User: What surface does this minibinder cover on its target, a bacterial ASCH domain-containing protein?

Target: MENREPLKPLLLAFPGPVRDQLVEAVLRGEKVSTTGLLAEYEAEREELPPVGERSALIDSGGREVAVVELTEVRVLPLGSVDLRHALDEGEGYTSVAAWRTAHEAFWHSAEMREGLGDPTFTVDDDTMVVAERFRVVERLD

Starting binder: MSEEEEEEEKRRRVRRKLRRLFRKPFQFIFAGVEQIEEIFDEFGSLEEVIEELKERAEGDPYLMREIEKIEREFQ

Co-folded model of the target and the binder:
Amino acid sequence: MENREPLKPLLLAFPGPVRDQLVEAVLRGEKVSTTGLLAEYEAEREELPPVGERSALIDSGGREVAVVELTEVRVLPLGSVDLRHALDEGEGYTSVAAWRTAHEAFWHSAEMREGLGDPTFTVDDDTMVVAERFRVVERLD
Amino acid sequence: MSEEEEEEEKRRRVRRKLRRLFRKPFQFIFAGVEQIEEIFDEFGSLEEVIEELKERAEGDPYLMREIEKIEREFQ
């Protein structure tokens, strides 16, 4: 039997209340999606993650509590993100508009613009995003 | 390059590596990145930033290990 390589840790923030909330949302199946900009992958010359990739979810006590598997990776226009995806982020969004507002605030930040090398970077309905879905495949707690 | 410019370049590289850490393995987590940005906004020297990162990573050996790797790279 071959030894398995350790899973990469999935760290959802610094340890503390924010991480606790996100970890709980993942463990309850409330958070099963996330969204990033395609431009970020391009700026870092980073490949999109492959479907089937697994990680170990780490709680605020530093313990591996679940194995999480990437189940879907879509590259789509920002204007095509629907309510189901926004709800599935498990971060309290109850409309696409609320989801959009929070993401635009983040994506239009000075830090994002610096990282992209574009001081006037803005998103619109045609901006390509990477929508990812994942699931807990094993509880370790 | 002045000492100040060299220090600022190291800060930018550390910042970028930390932001990527919270993006892996799947991607971008807003809350983690916002926490990183708060630390970089509050502390001016790389030494102070590293000390704060370690304090916030207490209790998480995985995150602590990654911070320590970054620290060694830039010493």
């Amino acid at each position: 039997m071959e030894n398995r390589e350790p899973l990469k840790p999935l760290l959802l923030a610094f340890p503390g209340p924010v991480r606790d909330q996100l970890v709980e949302a993942v463990l309850r199946g409330e958070k099963v999606s996330t969204t990033g900009l395609l431009a970020e992958y391009e700026a870092e010359r980073e490949e999109l993650p492959p479907v089937g990739e697994r990680s170990a979810l780490i709680d605020s006590g530093g313990r591996e509590v679940a194995v999480v598997e990437l189940t879907e990776v879509r590259v789509l226009p920002l204007g095509s993100v629907d309510l189901r995806h926004a709800l599935d982020e498990g971060e309290g969004y109850t409309s696409v508009a609320a989801w959009r507002t929070a993401h635009e605030a983040f994506w239009h930040s000075a830090e994002m613009r610096e990282g992209l090398g574009d001081p006037t970077f803005t998103v619109d309905d045609d901006t390509m995003v990477v929508a990812e879905r994942f699931r807990v495949v094993e509880r370790l707690d | 390059m002045s000492e100040e410019e060299e220090e600022e370049e190291k800060r930018r590289r550390v910042r970028r590596k930390l932001r990527r850490l919270f993006r892996k393995p799947f991607q971008f987590i807003f809350a983690g990145v916002e926490q990183i940005e708060e630390i970089f906004d509050e502390f001016g020297s790389l030494e102070e930033v590293i000390e704060e990162l370690k304090e916030r990573a207490e209790g998480d050996p995985y995150l602590m290990r990654e911070i320590e790797k970054i620290e060694r790279e830039f010493q």

Advisor: It covers a hydrophobic loop around target L10 to P15, neighbouring strands, and helices bearing F106 and several glutamates. All structures and outcomes here are computed rather than measured, with each effect coming from a comparison of predicted interfaces.

User: What does Q27G do as a first step?

Advisor: It is predicted to be helpful. In the binder's loop, Q27 touches target T34 and E132 and hydrogen-bonds to Y41 and the V130 backbone. Glycine trades these for a backbone hydrogen bond to target E132, perhaps because its flexibility lets the loop settle differently. This becomes the working design.

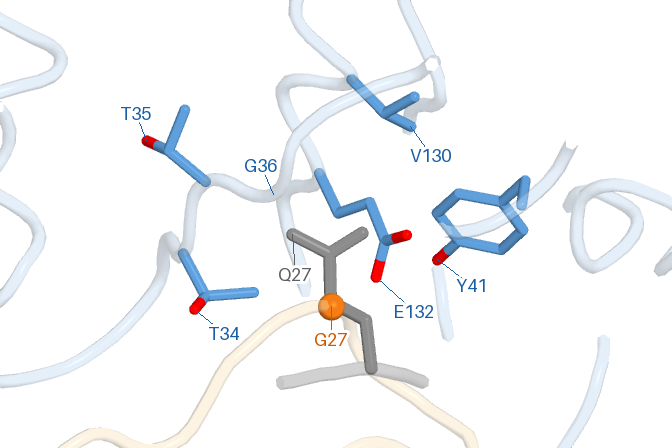
Q27G, with the old residue gray, the new orange, and target residues including Y41 and E132 blue. Each close-up shows one of several predicted models, with close polar atoms joined by dashes; some don't hold up in repeat predictions, and the text doesn't count them.

User: And F28S/D60N/L63Y?

Advisor: That is predicted to be very harmful. Binder F28 only grazes target T34 and T35, but D60 forms a salt bridge with target R19, and L63 rests against target L11 and F14. The variant cannot be placed reliably, so its contacts are unknown and no single replacement can be blamed.

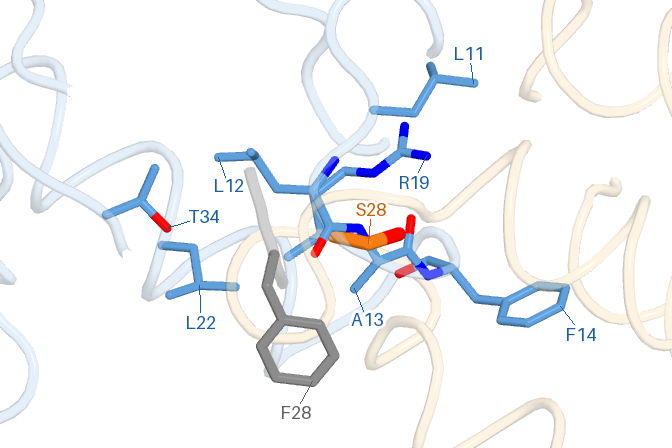
F28S laid onto the earlier pose, near target L12, F14 and T34.

User: How about I29P/F30M?

Advisor: The pair is predicted to be helpful and joins the working design. Proline keeps isoleucine's contact with target L12 and may stiffen the loop. Flexible methionine retains phenylalanine's contacts with target H103 and F106 while also reaching A102. Either could explain the gain.

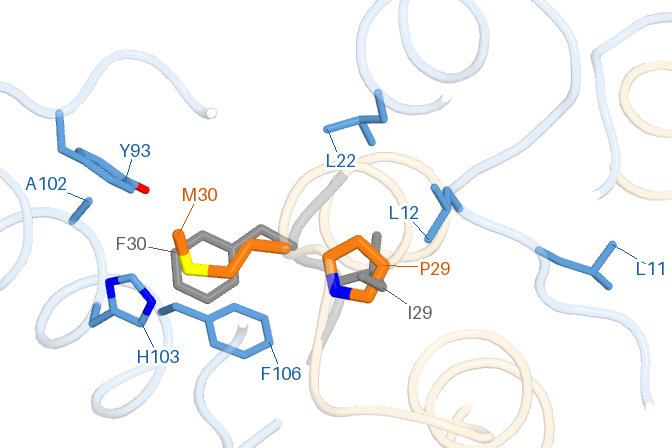
I29P/F30M near target L12, A102, H103 and F106.

User: What about F26L/R56G?

Advisor: This step is predicted to be harmful. The smaller leucine keeps target L10 and F134 but loses V68 and L70, while glycine barely reaches target F14, where R56 lay. Glycine may also weaken its helix; the effects are not separated.

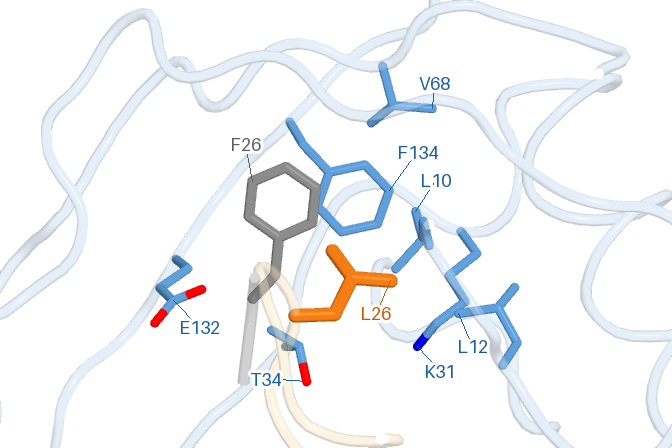
F26L near target L10, V68 and F134.

User: What happens with E7D/R19Y/E37R?

Advisor: Together they are predicted to be very helpful, and all are carried forward. Binder R19 only skims the surface, whereas tyrosine lies against target F106 and E111 and hydrogen-bonds to the latter. E37R removes a negative charge beside target E111, plausibly relieving repulsion, though the arginine makes little contact. Binder position 7 has no steady contact either way. Elsewhere, binder M30 gains a backbone hydrogen bond to target E91. The credit belongs to the set.

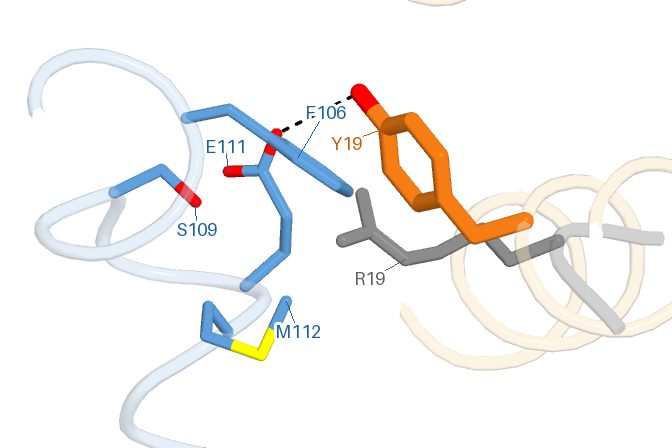
R19Y near target F106, E111 and M112.

User: And Y19R/P29R/M30P?

Advisor: These are predicted to be very harmful. Arginine at binder position 19 pairs with target E111 but gives up F106. P29R loses target L22, and M30P loses target A102, H103 and the backbone bond to E91. Proline has no amide hydrogen to donate, which may explain that broken bond.

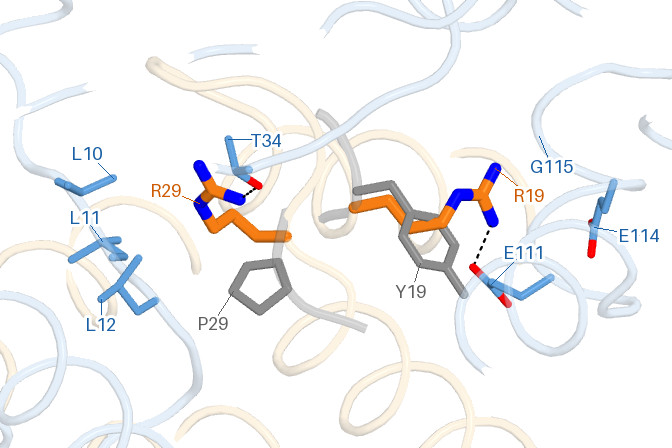
Y19R/P29R near target L12 and E111, with the old binder laid onto the new pose.

User: How does R16Y/F26L fare?

Advisor: It is predicted to be harmful. Tyrosine exchanges a salt bridge with target E114 for contact with M112 and G115. Leucine loses target T34 and E132 while gaining V68. Binder Y19 also leaves target E111, so lost polar contacts may contribute.

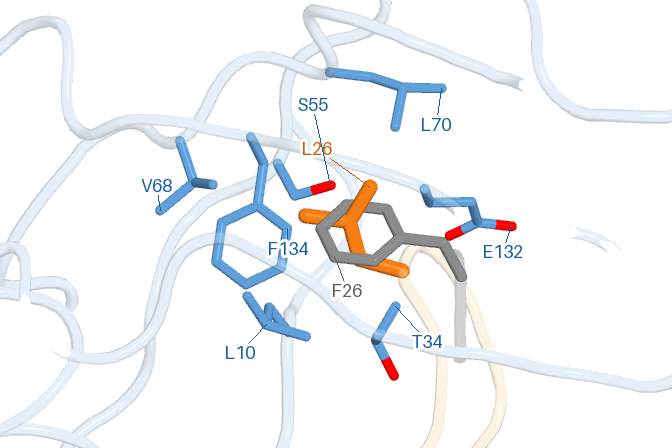
F26L near target L10, V68, L70 and F134.

User: What of E9R/F43N?

Advisor: The pair is predicted to be harmless, with no real gain, so the working design stays. Neither position steadily touches the target before or after. Binder F26 loses target T34 and E132 at no evident cost.

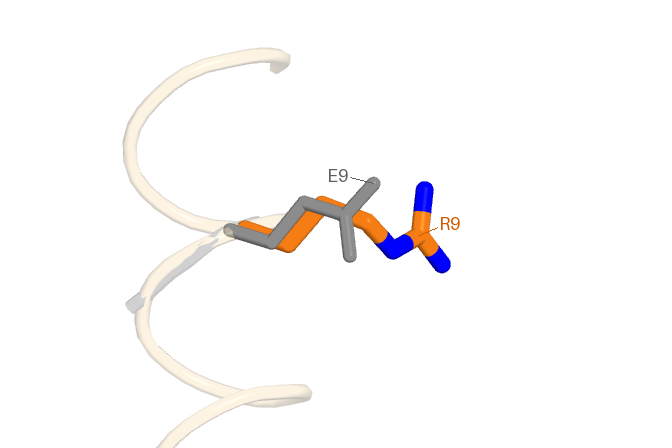
E9R, with no target residue close enough to draw.

User: And P25L/D60W?

Advisor: A very harmful effect is predicted. Position 25 moves from target L10 to P9 and L11, adding a backbone hydrogen bond to L11. Tryptophan touches target P15, I58 and G62 but cannot replace aspartate's salt bridge with target R19. The binder shifts and loses bonds to target E111 and E114, suggesting that local gains come at the expense of overall fit.

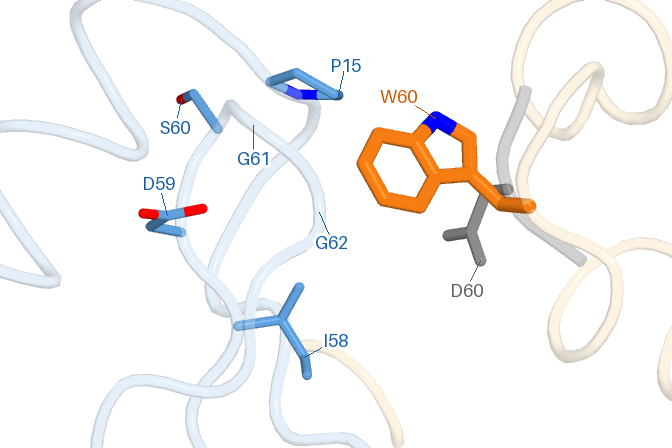
D60W near target P15, I58 and G62, with the old binder laid onto the new pose.

User: What does A31F/Q35M do?

Advisor: It is predicted to be very harmful. Phenylalanine reaches target V18, but alanine's backbone bond to target E91 disappears. Methionine still touches target F14, without glutamine's hydrogen bond to its backbone or contact with V18. Extra hydrophobicity seems a poor substitute for these bonds.

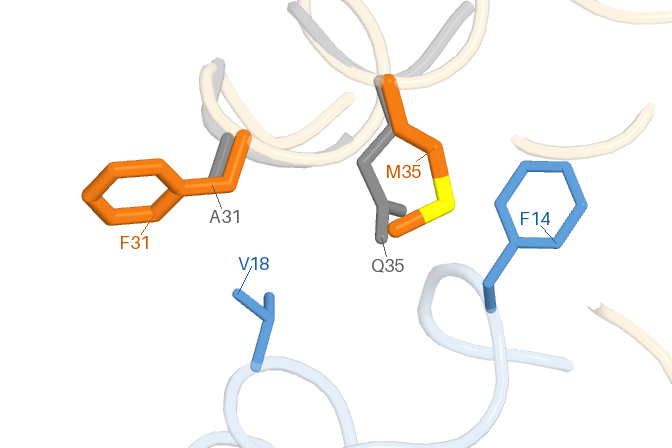
A31F/Q35M near target F14 and V18, with the old binder laid onto the new pose.

User: How about R12W/A57L?

Advisor: This step is predicted to be very harmful. Tryptophan swaps a salt bridge with target E114 for contact with A110. Leucine presses against target F14 and P15, where alanine merely brushed P15. Binder Y19 also leaves target E111. Lost charge or added bulk could be responsible.

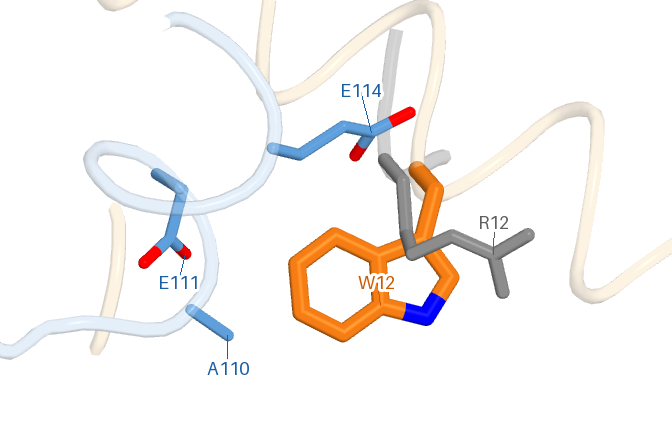
R12W near target A110, E111 and E114.

User: And R23H/D60E?

Advisor: They are predicted to be harmful. Histidine touches target Y41 but forfeits arginine's salt bridges with E40 and E46. Glutamate keeps the bridge to target R19, yet binder G59 loses its backbone bond to target G62, possibly because the longer side chain nudges the loop.

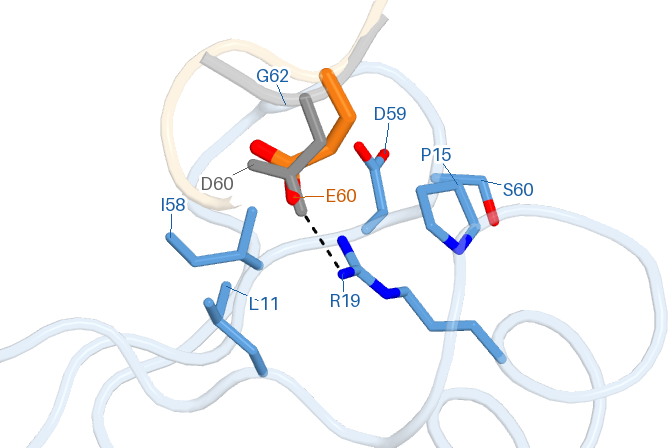
D60E near target P15, R19 and G62.

User: What comes of R16Y/R37Q/G44P?

Advisor: The combination is predicted to be harmful. Tyrosine again gives up target E114 for M112 and G115. Glutamine loses R37's faint contact with target A105 and F106, and binder position 44 has no steady contact either way. The lost salt bridge is a plausible cause, though proline could also strain the binder.

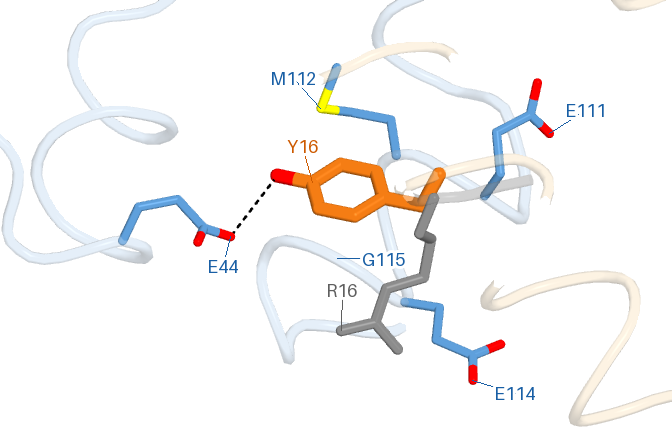
R16Y near target M112, E114 and G115.

User: What about F22G/R23N?

Advisor: That is predicted to be harmful. F22 covers target L11, A13 and F14, whereas glycine scarcely meets L11. Short, neutral asparagine cannot keep the salt bridges with target E40 and E46. Both losses may matter.

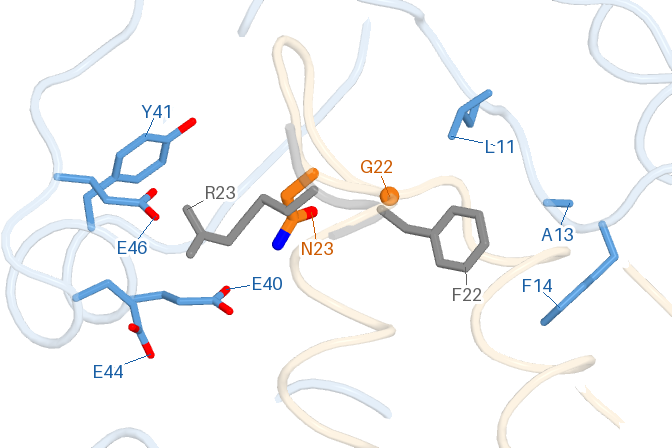
F22G/R23N near target L11, F14, E40 and E46.

User: And F26L alone?

Advisor: It is predicted to be harmless, but brings no gain and is not kept. Leucine holds target L10 and F134 while losing T34, L70 and E132, so a smaller hydrophobic residue seems sufficient. This points to R16Y, alone or in combination, as the trouble in R16Y/F26L. It also casts suspicion on R56G, less firmly because that step used an earlier design.

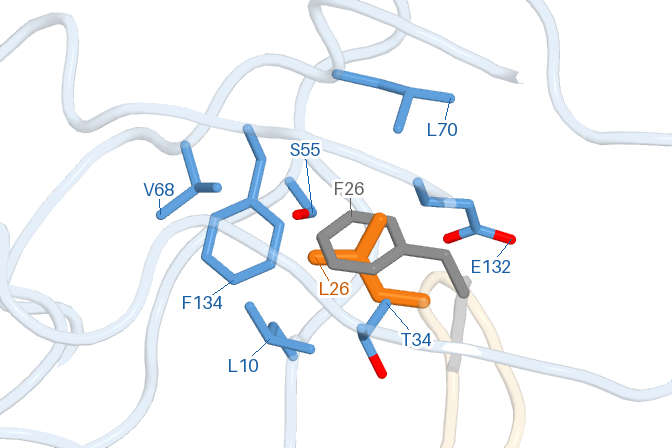
F26L near target L10, T34, L70 and F134.

User: How does R23I/R56K fare?

Advisor: A very harmful result is predicted. Isoleucine loses the salt bridges with target E40 and E46, while lysine preserves contact with target F14. Binder R16 also switches from target E114 to E40 and E44. A hydrophobic residue probably suits this acidic patch poorly, though R23I is not isolated.

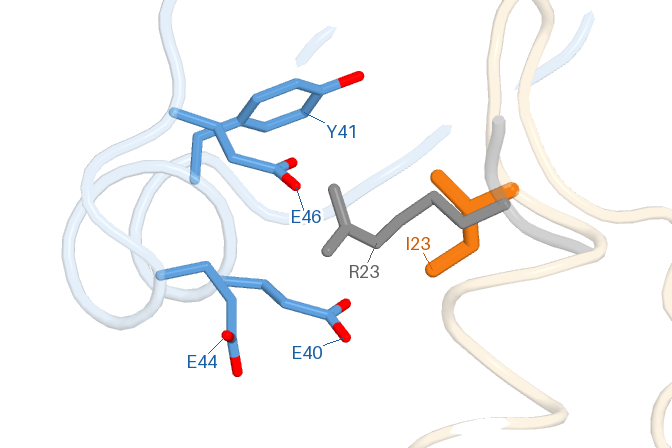
R23I near target E40, E44 and E46.

User: And V33T/D60V?

Advisor: The pair is predicted to be very harmful. Threonine keeps valine's contact with target F106 but brings a polar group to it. V60 touches target P15 and G62 without the salt bridge to target R19, and binder Y19 leaves target E111. Either replacement could contribute.

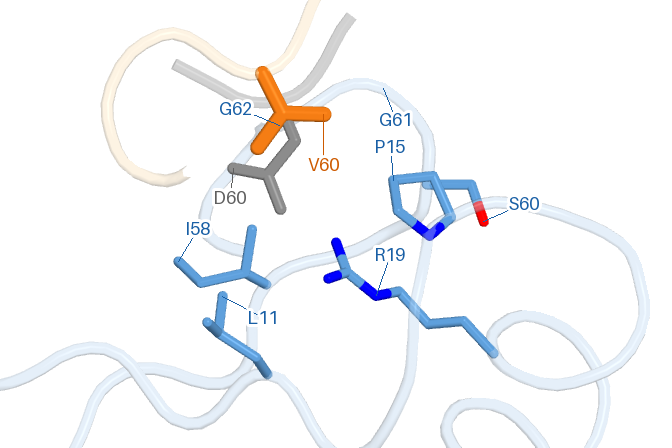
D60V near target P15, R19 and G62.

User: Which design is best overall?

Advisor: The one carrying E7D/R19Y/Q27G/I29P/F30M/E37R, predicted to be far better than the start, with a confidently modelled interface: MSEEEEDEEKRRRVRRKLYRLFRKPFGFPMAGVEQIREIFDEFGSLEEVIEELKERAEGDPYLMREIEKIEREFQ

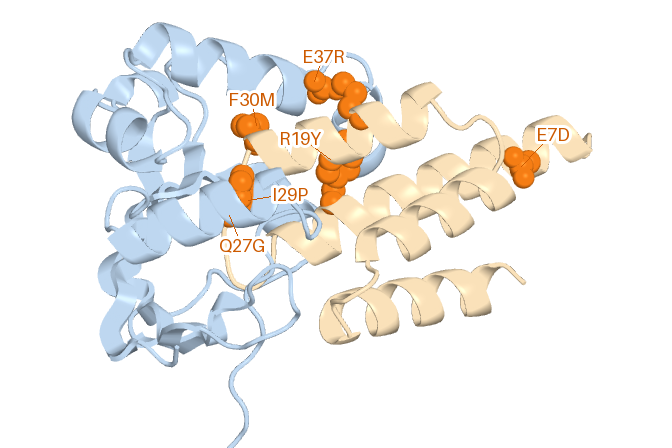
The final complex, with the target pale blue, the binder pale orange and changed side chains as orange spheres.

User: What does this target want from a binder?

Advisor: The predictions favor a hydrophobic centre. Binder F22, I36, I39, L53 and L63 gather around target F14, while Y19, M30 and V33 cover target F106. In the binder's loop, they favor glycine at 27 and proline at 29, the latter introduced with M30, and accept phenylalanine or leucine at 26.

Around that centre, they favor complementary charge: binder arginines at 12, 15 and 16 facing target E111 and E114, arginines at 20 and 23 facing target E40, E44 and E46, and aspartate at 60 facing target R19. Hydrogen bonds from binder Y19, Q35 and the backbone at 30 and 31 complete the fit.

They argue against an acid beside target E111, removing those salt bridges, trading hydrogen bonds for bulk, or cutting side chains on target F14 back to glycine. These cautions are inferences from combined replacements, so each is less certain for any one position.